The target is the ubiquinone biosynthesis O-methyltransferase of Coxiella burnetii: MTPSEQNIDKEELAKFSDLAQDWWNPAGKMKPLHLINPVRLKYIEQQITLKGKHVLDVGCGGGLLSEALAKHGAIVTGVDMSESLIDVAKNHAEQQQLNINYQCQDIEILTKDAQRFDIITCMELLEHVPDPQRMIKNCAALIKPGGKLFFSTINRNFKAYLYTIVGAEYVFNLLPKGTHDYAQFIRPSELTQWAESGGLRLLDITGIHYHPLKNEFDLSRDVSVNYLACFTHE

The starting design is a 77-residue helical minibinder: SEEKIKRFPELFAMFPRKDLVLILYLYVFPLSYRETGKLLGISEEEVREMAENVERKYGPIWKEILELDEEIEEEEQ

The two are predicted to dock like this:
Amino acid sequence: MTPSEQNIDKEELAKFSDLAQDWWNPAGKMKPLHLINPVRLKYIEQQITLKGKHVLDVGCGGGLLSEALAKHGAIVTGVDMSESLIDVAKNHAEQQQLNINYQCQDIEILTKDAQRFDIITCMELLEHVPDPQRMIKNCAALIKPGGKLFFSTINRNFKAYLYTIVGAEYVFNLLPKGTHDYAQFIRPSELTQWAESGGLRLLDITGIHYHPLKNEFDLSRDVSVNYLACFTHE
Amino acid sequence: SEEKIKRFPELFAMFPRKDLVLILYLYVFPLSYRETGKLLGISEEEVREMAENVERKYGPIWKEILELDEEIEEEEQ
């Protein structure tokens, strides 16, 4: 088996594709993504003005973040390997009268085109692909000089395990069991090292914290569980 | 240290769900006894009693969990 094969885990793809018809139900199985989506947008807006910017949303799924970005004035292209999720995203954007360029496509194919982006988002994706370093390199190839790349993922430590797998999957049933694989969680130091080896520079790293009494996520200095990172291309 | 973490699913599968809920609220988030009582629909005193029982049942295991968490944080620094 060679490293030139597609950077996709077919079992992961199937898991998310099976959720396509319930994707936009804020009380459904994707409820955690609906709750975290405003926090992801808030983070991006703290780092860069969205209006008029060309944004690539990598692993866009059914379009939650892509639509939020477009509503704030960004010119959005969304890519995902799932045909069913892209179909859901297209249909929902049409219903909302939003003009978003959705493609069912491997990001690596986009690197062969001339288009480059002001902003790239790659949220909750790296822990689901076989080669997260290759994904980061492809994102780095698609950003304009001085552009900003945003990643989010889950740290690899005991606290992250308790919050996500024990808490979210098994105790509170907020996510299907088996959604996360602890071995695929990514430490901030690993993400930073991989991004810097691809020519990116870290601008900021910020945690995400769940508040059970409020049933809300918010930004936090604690990066021990979910975290966001912002990089620039030099 | 990562070897210890890989054994956690088997360990936590043996805990009753209500004990895991209490452990998550009091020691992982963490929440106060009052806040935990609000979430569980019980009094602060009832939470305190439940916490004492959990510490008696799981004291040695709880200490091992805390030591592991400290080791992981030190390795990342």

Every structure and effect described here comes from computer prediction, not measurement. Residues numbered above 150 are the target's; all others named are the binder's.

The site is largely hydrophobic. A helical stretch presents Phe158, Tyr161, Leu162, Tyr163 and Val166, flanked by Tyr182 and Arg187 and by a loop carrying Pro212 and Leu213. Each variant is made from the best binder so far, called the working design.

## Phe12Tyr and Arg17Tyr

Q: Phe12 rests against Phe158, Tyr161, Leu162 and Val166, while Arg17 hydrogen-bonds to Val171's backbone. Do Phe12Tyr and Arg17Tyr together give the target a stronger partner?

A: No, an equivalent one is predicted, so neither stays. Tyr12 hydrogen-bonds to the backbone of Asn157 and Phe158 but leaves Leu162 and Val166, and Tyr17 meets Tyr170. Gains and losses may cancel.

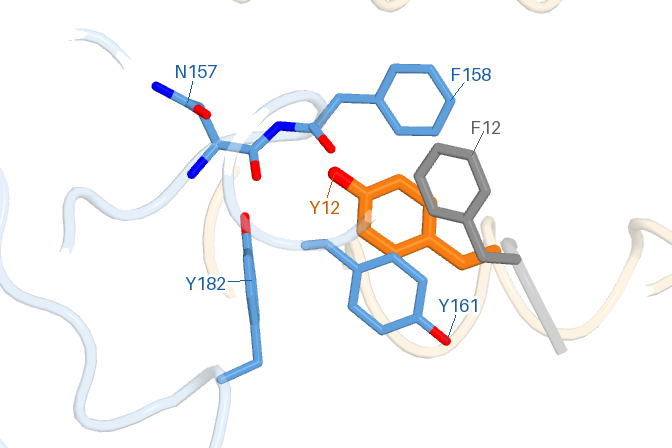
Phe12Tyr near Asn157, Phe158 and Tyr161, with the old binder overlaid on the new pose (old side chain gray, new orange, target blue). These views use one predicted model apiece and draw its polar contacts as dashes; the description keeps to bonds found in a majority of the models.

## Glu2Asp

Q: Glu2, in helix 1, forms a salt bridge with Arg156. True or false: Glu2Asp leaves binding about equal?

A: True, as modelled, and Glu2 stays. The shorter acid pairs with Arg187, apparently trading one salt bridge for another.

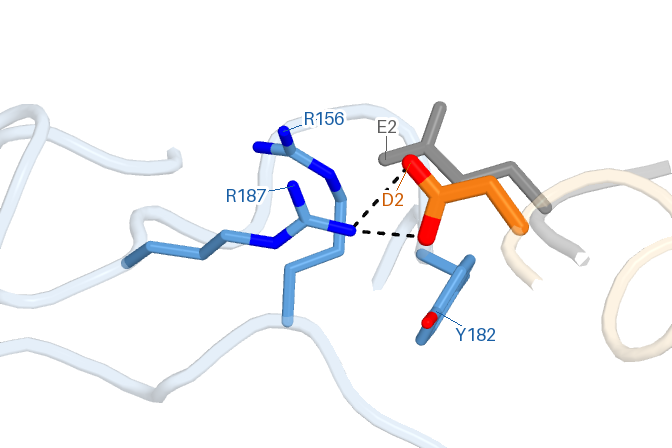
Glu2Asp with Arg156, Tyr182 and Arg187.

## Tyr27Glu

Q: Tyr27, in helix 2, has no lasting contact with the target. Does the Tyr27Glu variant bind more tightly?

A: Yes, predicted binding is tighter, and this becomes the working design. Glu27 only grazes Lys159, but Val28 now reaches that lysine, and Trp62 and Leu66 reach Phe158. Charge attraction may help these neighbors settle.

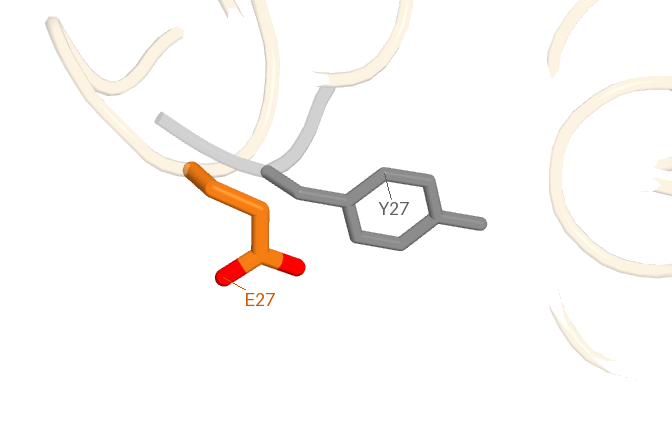
Tyr27Glu, with no target residue near enough to draw.

## Leu24Val and Phe29Met

Q: Leu24 touches Leu162 and Phe172; Phe29 touches Tyr163, Tyr210 and Pro212. Where does Leu24Val with Phe29Met stand against the working design?

A: Level in the prediction, so neither is kept. Val24 touches Leu162 and Val166, while Met29 loses Tyr210 but retains a backbone hydrogen bond to His209. Staying hydrophobic may suffice.

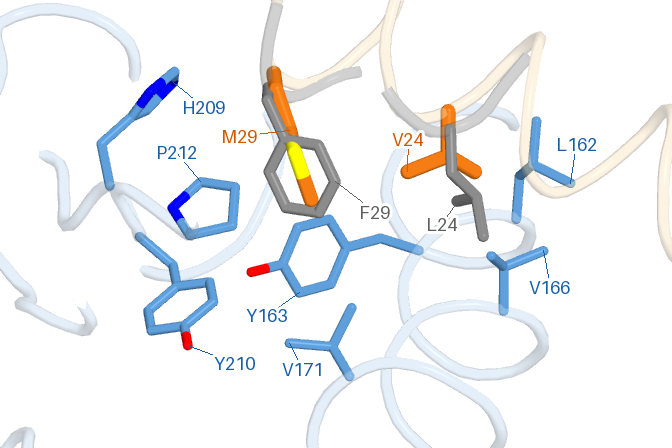
Leu24Val and Phe29Met among Leu162, Tyr163, Val166, Tyr210 and Pro212.

## Phe8Leu and Glu27Trp

Q: Phe8 lies against Phe158, Tyr161 and Tyr182, and Glu27 sits near Lys159. Does Phe8Leu with Glu27Trp hurt binding?

A: Yes, computed binding suffers, and both are dropped. Leu8 misses Tyr182, Trp27 finds no stable partner, and Val28 leaves Lys159. Reduced packing, the lost charge or both could be responsible.

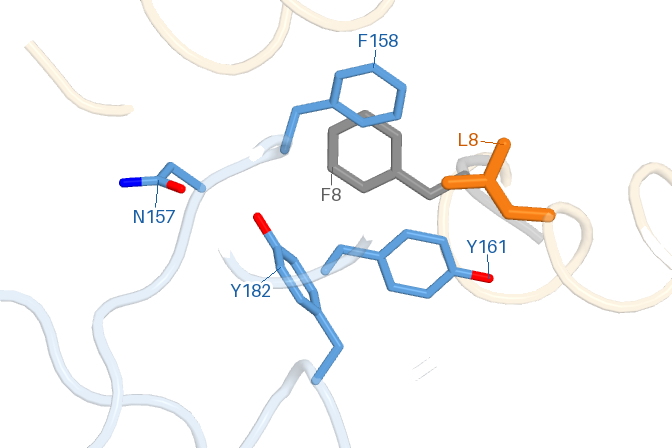
Phe8Leu beside Phe158, Tyr161 and Tyr182.

## Trp62Phe

Q: Trp62, in helix 4, leans on Phe158 and Leu162. Would Trp62Phe help or hurt?

A: It is predicted to hurt, so Trp62 stays. Phe62 reaches only Phe158, suggesting that the smaller ring fills this space less well.

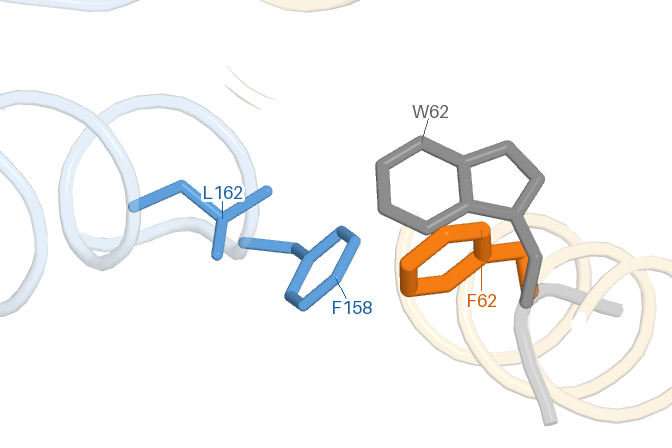
Trp62Phe with Phe158 and Leu162.

## Tyr25Phe

Q: Tyr25, in helix 2, contacts Phe172. Does Tyr25Phe make a stronger partner?

A: Yes, a stronger one is predicted, and the substitution is kept. Phe25 meets Tyr170 instead, and Phe12 gains Ile165. Without a hydroxyl needing water or a hydrogen-bond partner, the ring may sit more easily beside this nonpolar surface.

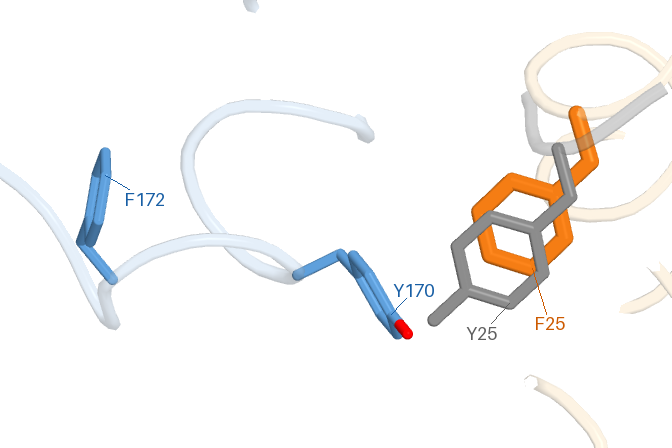
Tyr25Phe with Tyr170 and Phe172.

## Val28Glu

Q: Val28 nestles against Lys159 and Leu162. True or false: the Val28Glu variant and the working design bind about equally?

A: True, by prediction, and Val28 remains. Glu28 lies against Phe158 without pairing with Lys159. A new salt bridge from Glu2 to Arg156 may offset hydrophobic contacts lost along helix 2.

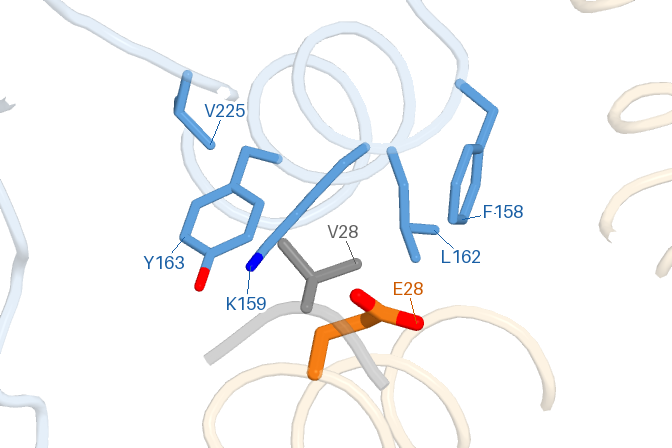
Val28Glu near Phe158, Lys159 and Leu162.

## Asp69Ser

Q: Asp69, in helix 4, touches Asn157 and Phe158 and hydrogen-bonds to the latter's backbone. Does Asp69Ser hurt binding?

A: Yes, modelled binding suffers, so Asp69 stays. Ser69 still touches Phe158, but the hydrogen bond disappears and the binder shifts. Short, neutral serine probably cannot replace the carboxylate as an anchor.

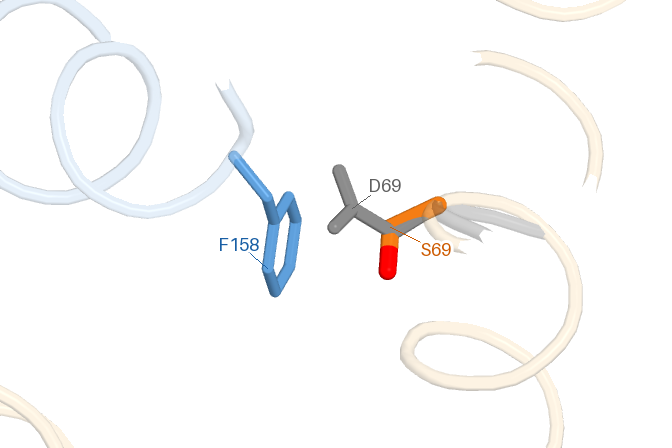
Asp69Ser beside Phe158, with the old binder overlaid on the new pose.

## Lys38Leu

Q: Lys38, in helix 3, just brushes Leu213. Would Lys38Leu help or hurt?

A: Neither, really, in the prediction, and it is not kept. Leu38 also only skims Leu213, probably burying too little surface to matter.

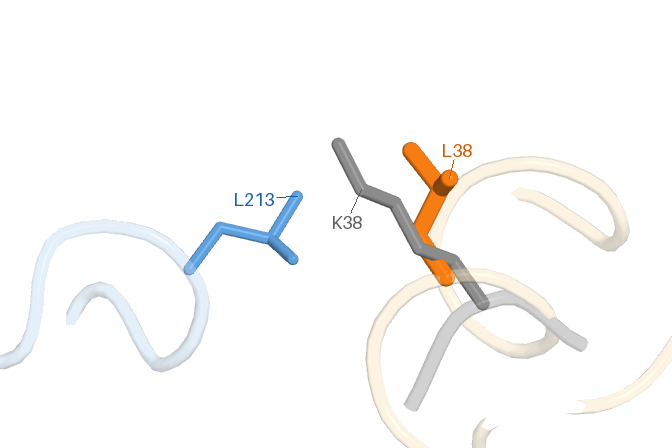
Lys38Leu beside Leu213.

## Phe8Met and Ile72Leu

Q: Phe8 now contacts Phe158 and Tyr182, while Ile72 scarcely reaches Arg187. Does the variant with Phe8Met and Ile72Leu bind more tightly?

A: Yes, computed binding improves, and both join the working design. Met8 keeps both aromatic partners, while Leu72 and Pro9 gain Tyr182. Closer packing around that tyrosine may explain the gain, though this variant cannot separate the substitutions.

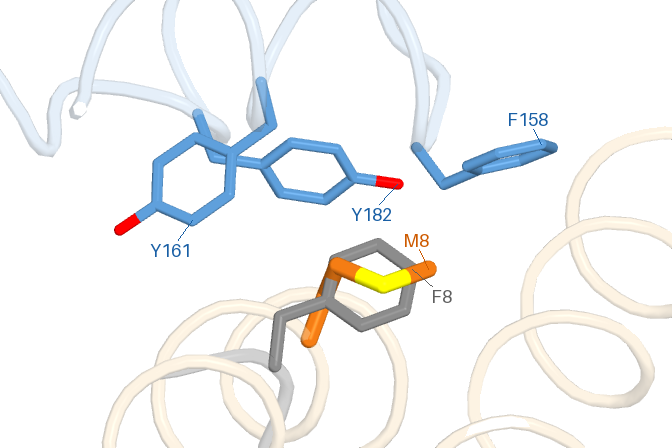
Phe8Met among Phe158, Tyr161 and Tyr182.

## Trp62Phe in a new background

Q: Trp62 now touches only Phe158. Where does Trp62Phe stand against this working design?

A: Far behind in predicted binding, and it is dropped. Phe62 has no persistent target contact, the binder shifts, and Ile5 leaves Tyr182 and Ala183. Tryptophan's bulk may support the whole binding orientation.

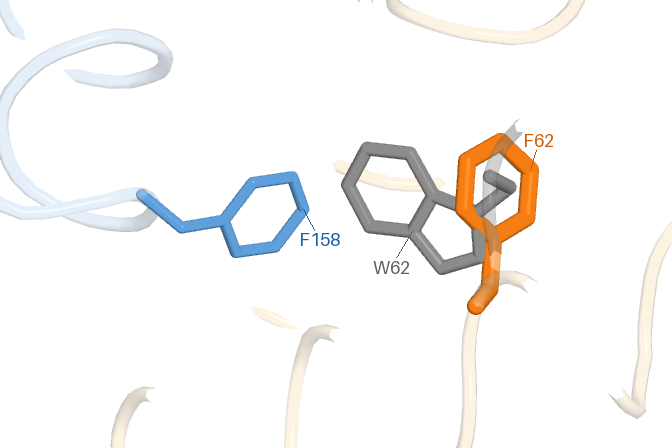
Trp62Phe with Phe158.

## Leu31Trp

Q: Leu31, in a binder loop, rests on Pro212 and Leu213. Does Leu31Trp give the target a stronger partner?

A: No, a weaker one is predicted, so Leu31 stays. Trp31 keeps the same partners, but Pro9 loses Tyr182 and Arg17 loses its hydrogen bond to Ile165. Extra bulk here may disturb the fit elsewhere.

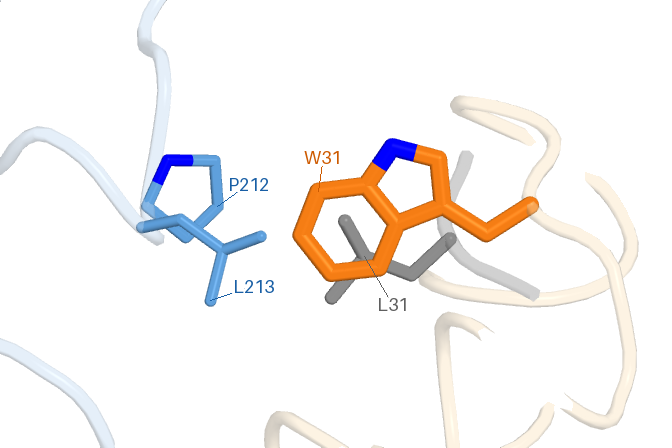
Leu31Trp against Pro212 and Leu213.

## Phe25Tyr

Q: Phe25 now only grazes Val171. True or false: restoring the hydroxyl with Phe25Tyr leaves binding about equal?

A: False; modelled binding is far worse, and Phe25 stays. Tyr25 returns to Phe172, the binder shifts, and Ile5 and Met8 lose Tyr182. The hydroxyl seems to favor a poorer placement, so even a lightly contacting position can matter.

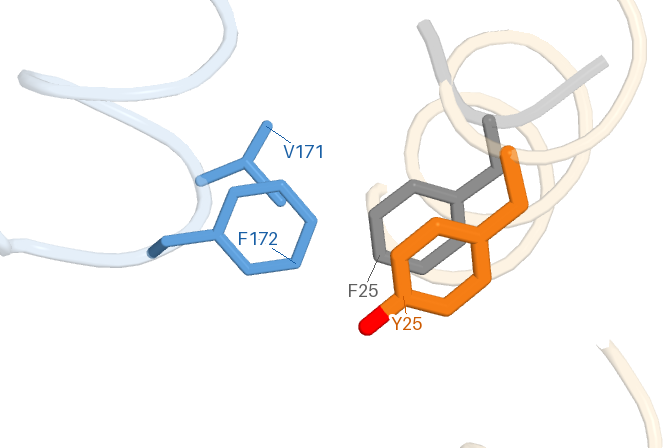
Phe25Tyr with Val171 and Phe172.

## Met8Trp

Q: Met8, in helix 1, fits against Phe158 and Tyr182. Does the Met8Trp variant bind more tightly?

A: No, predicted binding is much weaker, and it is discarded. Trp8 adds Asn157 and Tyr161, but Ile5 and Pro9 lose Tyr182. The large ring probably gains contacts by crowding out its neighbors.

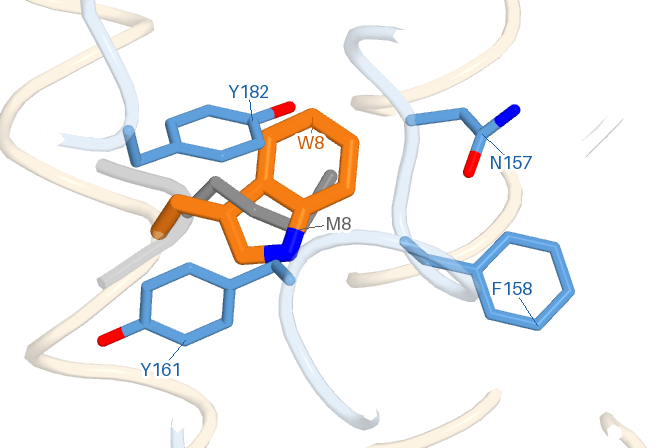
Met8Trp among Asn157, Phe158, Tyr161 and Tyr182.

## Met8Phe

Q: Met8Phe replaces the same methionine, beside Phe158 and Tyr182, with the original residue while retaining Leu72. Where does this variant stand?

A: Slightly behind, as computed, so Met8 stays, with a small advantage of its own. Phe8 touches the same residues as tryptophan, and Pro9 again loses Tyr182. A flexible chain seems to fit better than a ring.

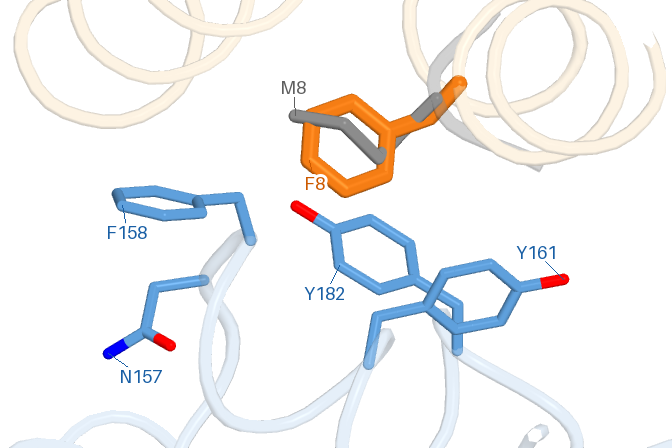
Met8Phe among Asn157, Phe158, Tyr161 and Tyr182.

## Arg17Ile

Q: Arg17, in helix 2, touches Val166, hydrogen-bonds to Ile165's backbone and forms a salt bridge with Glu169. Does Arg17Ile hurt binding?

A: No, the predicted effect is essentially neutral, and Arg17 remains. Ile17 lies against Tyr170 instead. Polar bonds compete with water, so hydrophobic contact may be worth about as much here.

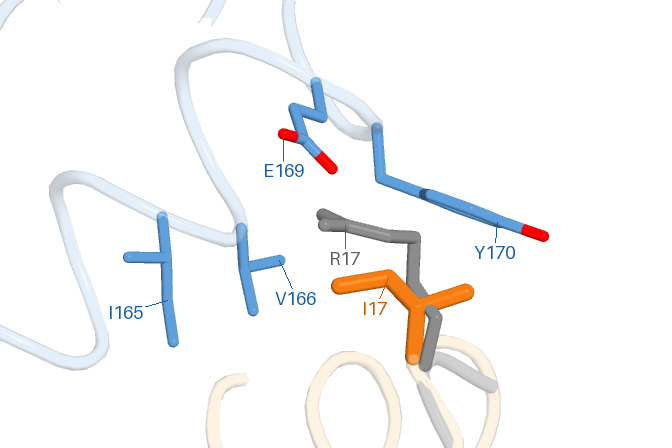
Arg17Ile near Ile165, Val166, Glu169 and Tyr170.

## Leu24Ala

Q: Leu24, in helix 2, contacts Leu162, Tyr163 and Val166. Would Leu24Ala help or hurt?

A: Neither, in the prediction, and it is not adopted. Ala24 still reaches Leu162 and Val166, suggesting that the helices lie close enough for a small side chain to serve.

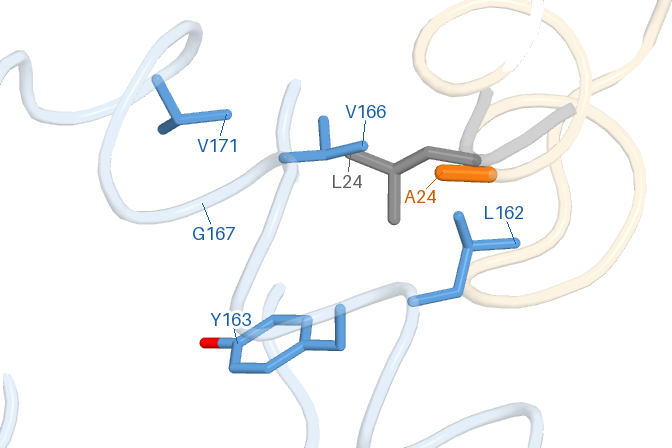
Leu24Ala near Leu162, Tyr163 and Val166.

## What this target wants

The best design carries Phe8Met, Tyr25Phe, Tyr27Glu and Ile72Leu. Its interface is confidently modelled, and it is predicted to bind far better than the starting design.

Its sequence is: SEEKIKRMPELFAMFPRKDLVLILFLEVFPLSYRETGKLLGISEEEVREMAENVERKYGPIWKEILELDEELEEEEQ

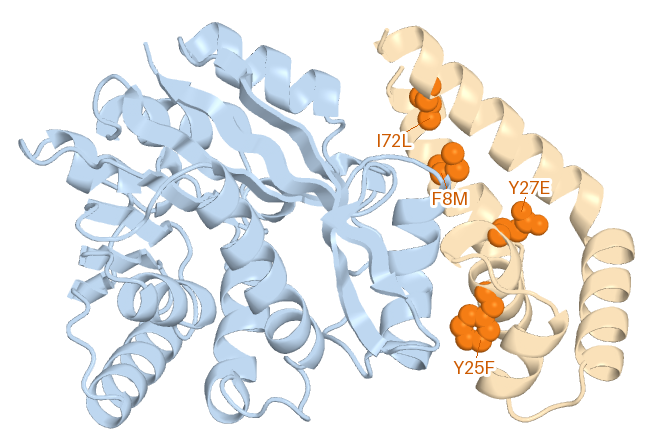
The final complex, with the target pale blue, the binder pale orange and the substituted side chains as orange spheres.

The predictions favor a broad hydrophobic face. Phe12, Trp62, Ile65 and Leu66 gather around the target's Phe158, with Asp69 bonding to its backbone. Ile5, Pro9, Leu72 and a flexible Met8 surround Tyr182. Helix 2 covers Leu162 and Val166, while Leu31 and Leu39 meet Pro212 and Leu213. At the margins, phenylalanine is preferred at binder position 25 and glutamate at 27, near Lys159.

Binder positions 2, 17, 24, 28 and 38 tolerate the substitutions tried, without predicted gain. The predictions disfavor shrinking Trp62 or Asp69, restoring the hydroxyl at 25, and placing tryptophan at 8 or 31. Overall, they favor side chains that preserve their neighbors' packing over those that merely add contacts of their own.